# Substitutions in a minibinder against a Neisseriaceae Tat pathway protein

The target is a Tat pathway signal sequence domain protein from Neisseriaceae.

Target sequence: MRKLFLTALLGILAATAHAGASPAEREANPKAAAMAQTKLGEGVRLYNYQSDGDGAYTAYLYPDTIQALGGGWYSVVSRHRSQRTGAEPYMLVSDWVFCGSGKHQSVMSALALFNSDGSLNGLKDTHPYAKPAELSEETINELNAVGGEDQHTAKMVQAVCGHVSAAK

Starting binder: PEFLKGISFLGFLYVSAYVFKTYPDLSEDEKVDKIVEKFAEKNPKLLNNEEFKQFVKNFVRHYKYLLDSPTFVSKFVDFMERN

The two are predicted to dock like this:
């Protein structure tokens, strides 16, 4: 009797771990967990792209998610969707964007993966920092080194900083 | 650079996560070589491009906090391959 319950419990736990984001994952990834619960509002199409071997995706920016973080930094959420017909799983990405004079830069802060039924599949903070004030110039340069050469990141940064400028 | 045209952040992340999931026991440098080889399957000009290899090294180093999560790389790879 006890061995049968233990076997069934282990089977249930294994299936649960495979099905979606656990409470432990959410606790360990507070930025991604908070992003995953954010109301997005209306999206603005930024660009299309191809993922290696998997087809085409569209990136949407959500201006209603833009929040000032202080010191010229803003957070934003974007969504990346497959262009396949039917089921449309997607990924949410949160970025911190600097809109100061003379320089535009960004640091990705969180990822969340959603199944086509809207359930949360997985999530991850992309770095351990809680806010831009914790970033040294050296850390920003390390985290931004790849993003600064990505044309799609540049479009996102321009859209965020343009939105912020127009709202003032 | 011109070699980055047609490769998005999501594309780099997928290939990097795929290599970290598939070859967990390789050194970081060996994983970088596998990532370069994977991209070279579709664009052979990348195979011996030292500038591209250095870019991949920087990408892996800067996103290691994310790539060192076995749970996330497994879920991300499965997500991208399913969709």
């Amino acid at each position: 009797m006890r061995k049968l319950f233990l076997t069934a419990l282990l089977g249930i736990l294994a299936a649960t771990a495979h099905a979606g984001a656990s409470p432990a994952e959410r606790e360990a990834n507070p930025k991604a967990a908070a992003m995953a619960q954010t109301k997005l509002g209306e999206g603005v199409r930024l660009y299309n792209y191809q993922s290696d071997g998997d087809g085409a995706y569209t990136a949407y920016l959500y201006p209603d998610t833009i929040q000032a973080l202080g010191g010229g930094w803003y957070s934003v959420v974007s969504r990346h969707r497959s262009q396949r017909t039917g089921a449309e799983p997607y990924m949410l990405v949160s970025d911190w964007v600097f809109c100061g004079s003379g320089k535009h830069q960004s640091v990705m802060s969180a990822l969340a993966l959603f199944n086509s039924d809207g359930s949360l599949n997985g999530l991850k903070d992309t770095h351990p920092y809680a806010k831009p004030a914790e970033l040294s110039e050296e850390t920003i340069n390390e985290l931004n080194a790849v993003g600064g050469e990505d044309q799609h990141t540049a479009k996102m940064v321009q859209a965020v900083c343009g939105h912020v400028s127009a709202a003032k | 650079p011109e070699f980055l045209k047609g490769i998005s952040f999501l594309g780099f992340l997928y290939v990097s996560a795929y290599v970290f999931k598939t070859y967990p026991d390789l050194s970081e440098d060996e994983k970088v070589d596998k990532i370069v080889e994977k991209f070279a399957e579709k664009n052979p000009k990348l195979l011996n491009n030292e500038e591209f290899k250095q870019f991949v090294k920087n990408f892996v180093r800067h996103y290691k906090y994310l790539l060192d999560s076995p749970t996330f790389v497994s879920k991300f790879v499965d997500f991208m391959e399913r969709n």

All structures here are models, and the effects on binding are computed estimates, untested by experiment.

## Helix 3 beside the target's Leu143

The first step, Y63R in the binder's helix 3, ranks far better than the start and becomes the template for subsequent substitutions. Tyr63 lay against the target's Met108, whereas arginine rests on Leu143 and hydrogen-bonds to its backbone. That polar anchor probably explains the gain.

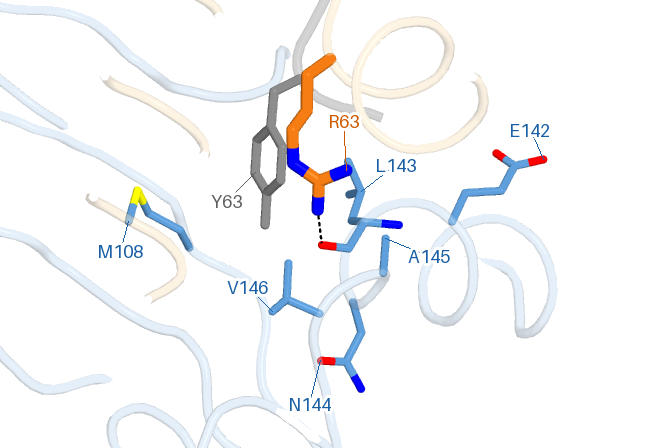
Y63R near Met108 and Leu143, with the old side chain gray, the new one orange and target residues blue. These views use one predicted model apiece and draw its polar contacts as dashes; the description keeps to bonds found in a majority of the models.

## Helix 4 and the C-terminal loop

F79L, in helix 4, ranks worse than the template. The phenyl ring covers the target's Pro89, Tyr90, Met91 and Leu113. Of these, leucine keeps only Pro89, meeting the polar Asn115 and Asn121 instead, and the binder shifts. This largely hydrophobic patch seems to need a broader side chain.

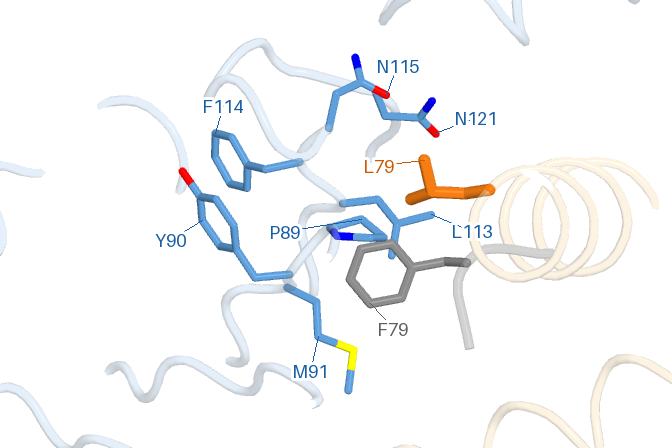
F79L among the target's Pro89, Tyr90, Met91 and Leu113.

A turn earlier, K75H ranks far worse. Lys75 forms a salt bridge with the target's Glu25 and a hydrogen bond to the Asn121 backbone. Histidine, shorter and mostly neutral, merely leans on Asn121, so the missing polar contacts are the likely cost.

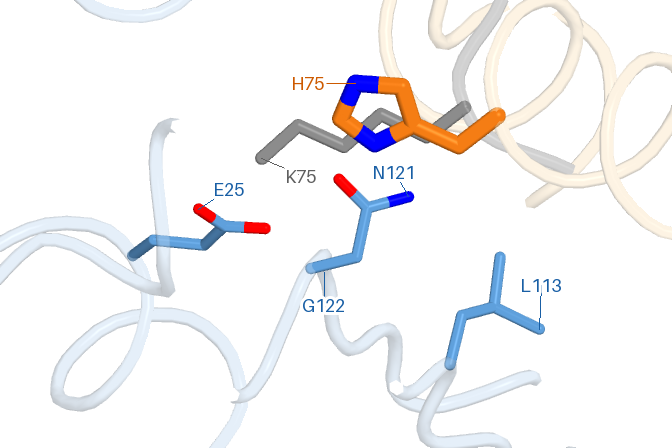
K75H beside the target's Glu25 and Asn121.

With R82G, in the C-terminal loop, the design ranks better, and the substitution is kept. Arg82 only grazed the target, while the glycine backbone hydrogen-bonds to its Tyr57 and Arg84. The binder's Phe79 also gains a backbone bond to Tyr57, suggesting that glycine's flexibility lets this stretch settle closer. The binder's Lys75 loses its salt bridge, so its bond to the target's Asn121 may be the more important contact.

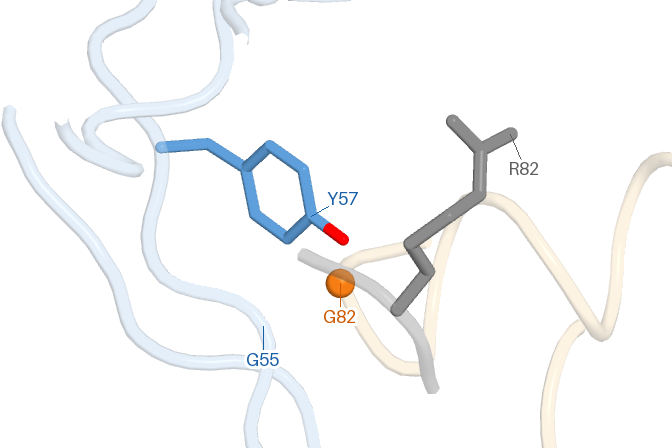
R82G near the target's Gly55 and Tyr57, with the old binder superimposed on the new pose.

Back in helix 4, F72K ranks worse. Phe72 sits against the target's Leu111, Leu113 and the strand from Gly122 to Lys124. Lysine gains a salt bridge to Glu25 and a hydrogen bond to the Leu123 backbone, but leaves Leu111 and Leu113. The polar gains apparently cannot repay that hydrophobic loss.

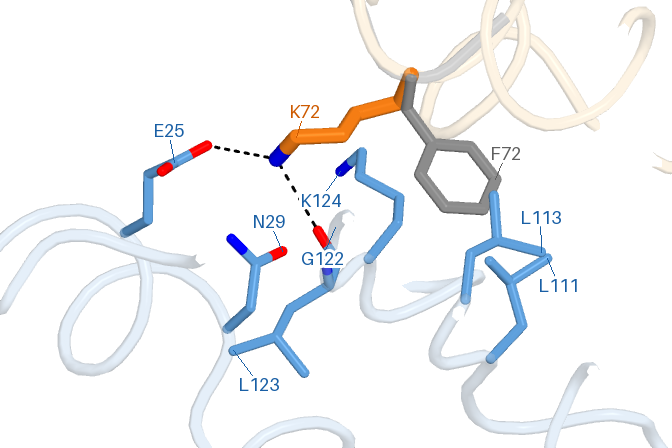
F72K with the target's Glu25, Leu111, Leu113 and Leu123.

## Position 63 and the target's backbone

Restoring tyrosine through R63Y leaves the ranking about the same, and the template keeps arginine. Here Arg63 hydrogen-bonds to the backbone of the target's Glu142 and Leu143. Unlike in the starting design, tyrosine now also lies on Leu143 and bonds to its backbone. Engaging Leu143 therefore seems to matter more than carrying a positive charge.

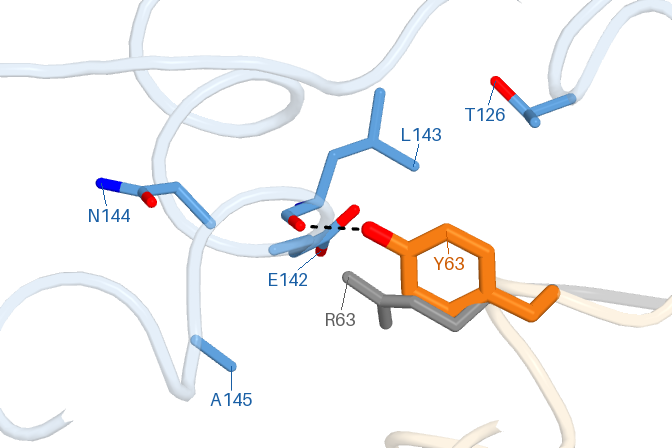
R63Y beside the target's Glu142 and Leu143.

R63P ranks far worse. The variant cannot be placed reliably on the target, so there are no new contacts to read. Proline cannot supply arginine's hydrogen bonds, and lacking an amide hydrogen, it may also distort helix 3.

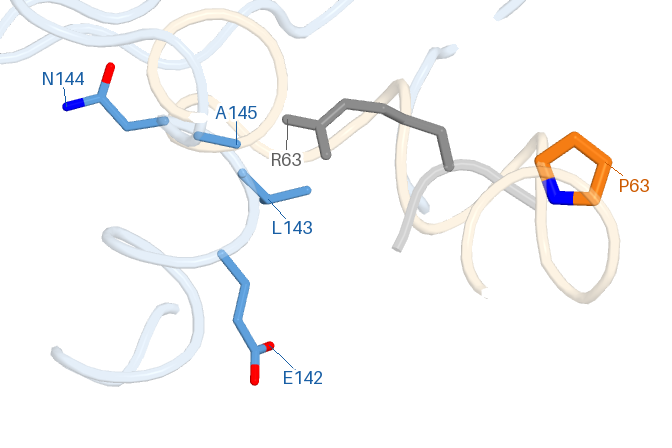
R63P overlaid on the template's pose, near the target's Glu142 and Leu143.

## The N-terminal loop and helix 1

The next step, S8F in the loop before helix 1, ranks worse. Ser8 only brushes the target's Val146, Asp150 and His152, while phenylalanine packs against Tyr49 and His152. Elsewhere, the binder's Phe76 loses the target's Leu111. That may outweigh the added packing, though the local contacts offer no explanation.

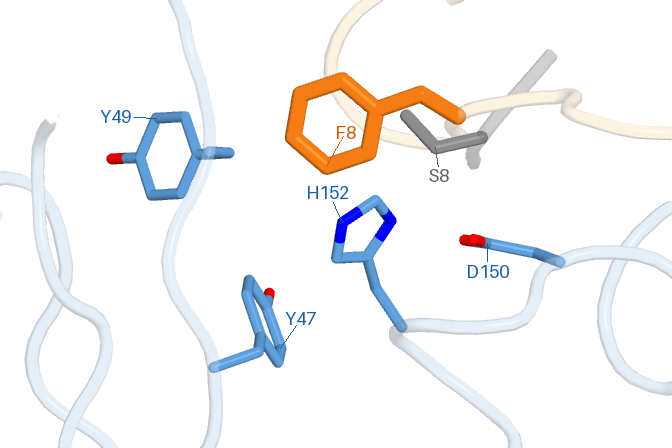
S8F near the target's Tyr49, Asp150 and His152.

F9K, in helix 1, ranks better and joins the template. Lysine keeps phenylalanine's contact with the target's Val146 and its backbone hydrogen bond to Asp150, but gives up Met108. Meanwhile, the binder's Leu66 picks up the target's Leu111. A positive charge may suit the acidic surroundings of Asp150, but no salt bridge appears, and the cause remains uncertain.

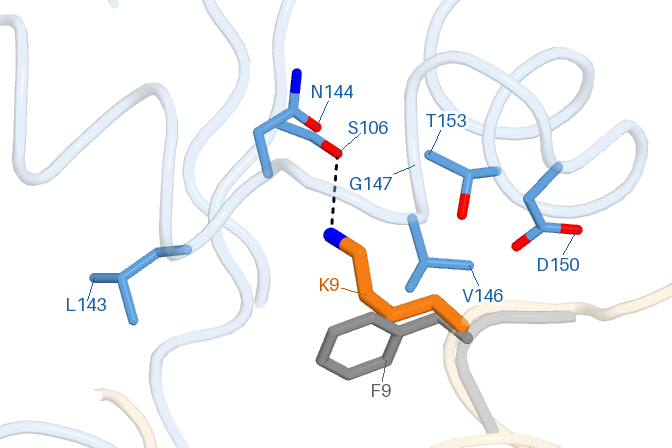
F9K beside the target's Val146 and Asp150.

## The hydrophobic face of the target's strands

The helix 4 substitution F76H ranks far worse. Phe76 spans the target's Met91 and Leu111, whereas histidine holds only Met91. The binder's Phe72 and Arg63 also lose their packing against the target's Leu113 and Leu143, respectively. A smaller, polar ring probably fits this greasy surface poorly and unsettles the wider interface.

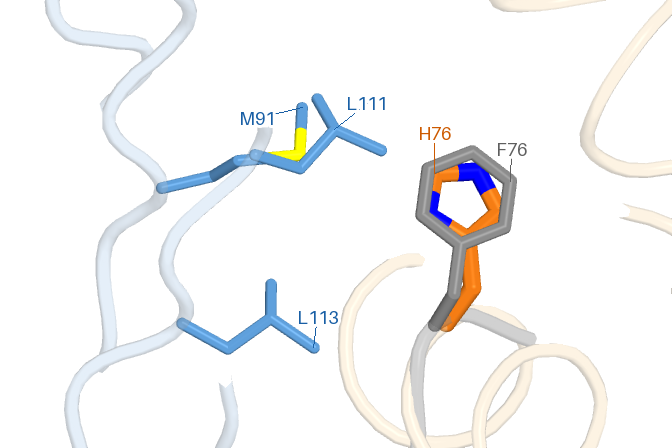
F76H against the target's Met91, Leu111 and Leu113.

F79I ranks worse. Isoleucine retains the target's Pro89, Tyr90 and Leu113 but lacks the ring's contacts with Tyr57, His80, Arg81 and Met91. The backbone bonds from binder positions 79 and 82 to Tyr57 go too. With both leucine and isoleucine falling short, aromatic breadth seems to count beyond hydrophobicity alone.

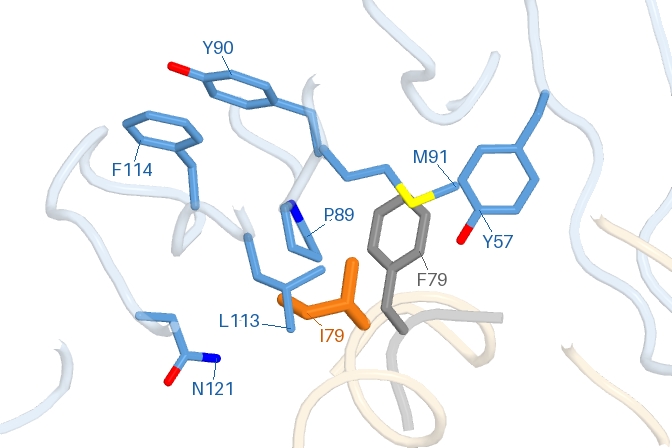
F79I among the target's Tyr57, Pro89, Tyr90 and Leu113.

In helix 3, L66S also ranks worse. Leu66 nestles against the target's Leu111, Lys124 and Thr126, while serine scarcely reaches the last two. A new salt bridge from the binder's Asp68 to the target's Lys124 does not appear to make up for the lost nonpolar bulk.

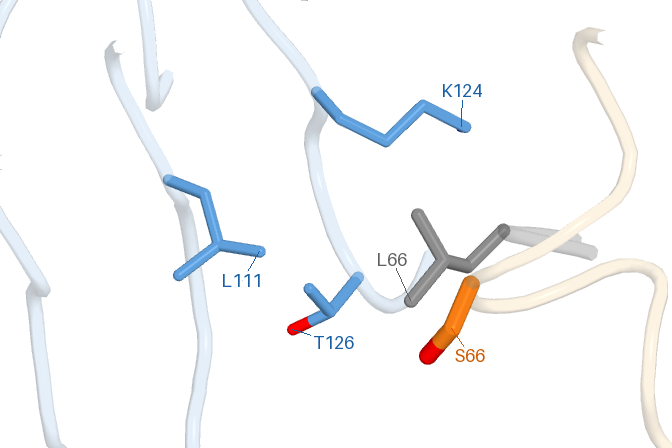
L66S with the target's Leu111, Lys124 and Thr126.

## Around the target's Glu142 and Asp150

With H62K in helix 3, the design ranks worse. His62 rests on the target's Glu142, and lysine keeps that contact while adding a salt bridge. The contacts do not account for the decline, although forming an ion pair does carry a desolvation cost.

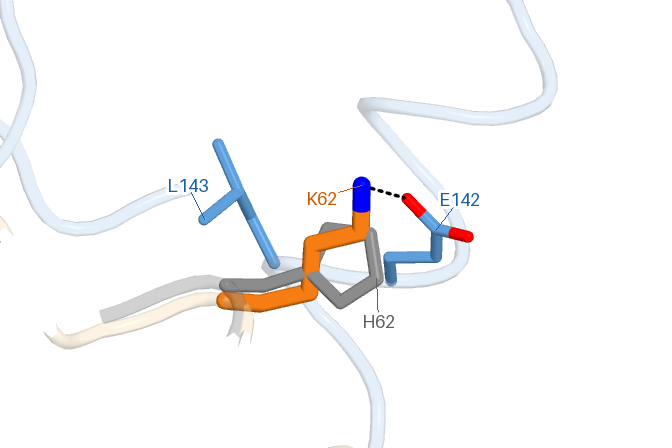
H62K beside the target's Glu142 and Leu143.

Next door, R63K ranks worse as well. Lysine preserves the charge but loses arginine's hydrogen bonds to the backbone of the target's Glu142 and Leu143, and hardly meets Leu143 at all. As with tyrosine, the result points to that anchor rather than to charge alone.

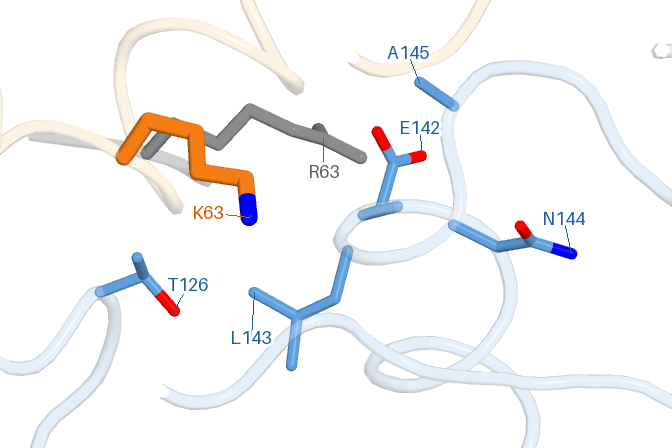
R63K near the target's Glu142, Leu143 and Asn144.

S8R, in the N-terminal loop, ranks about level with the template and is not kept. Where serine made only glancing contact, arginine lies against the target's Asp150 and His152 and forms a salt bridge with Asp150. The cost of ordering a long side chain may cancel the benefit.

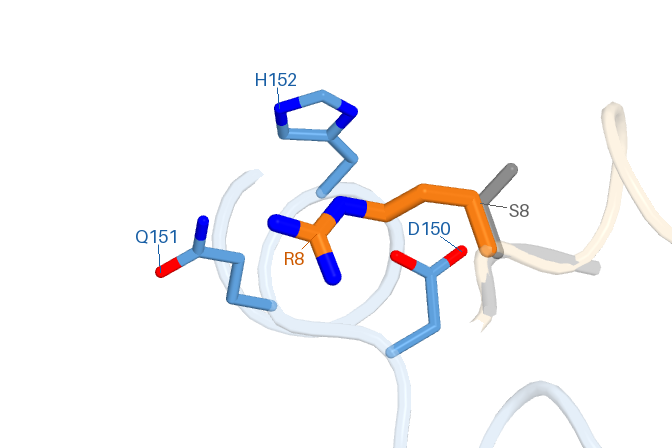
S8R beside the target's Asp150 and His152.

## The interface as a whole

The best design carries Y63R, R82G and F9K. It ranks far better than the start, and its interface is predicted with confidence.

Final binder: PEFLKGISKLGFLYVSAYVFKTYPDLSEDEKVDKIVEKFAEKNPKLLNNEEFKQFVKNFVRHRKYLLDSPTFVSKFVDFMEGN

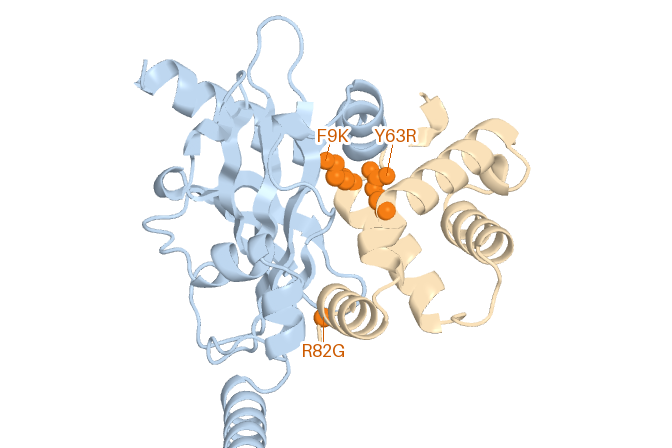
The final complex, with the target pale blue, the binder pale orange and side chains that differ from the start as orange spheres.

The predictions favor a hydrophobic center built from the binder's Phe72, Phe76, Phe79 and Leu66, covering the target's strands around Met91, Leu111 and Leu113. Beside it, they favor side chains that hydrogen-bond to the target's backbone: Lys75 reaching Asn121, and Arg63, or a tyrosine making the same contact, reaching Leu143. Elsewhere on the binder, they prefer glycine at 82, lysine at 9 and histidine at 62, while neither larger residue tried at 8 improves on serine.

For predicted binding, the changes to avoid are smaller or polar residues in the hydrophobic center, histidine at 75, and proline or lysine at 63. An added salt bridge is not enough reason for a substitution, since those formed at binder positions 8, 62 and 72 bring no improvement in rank.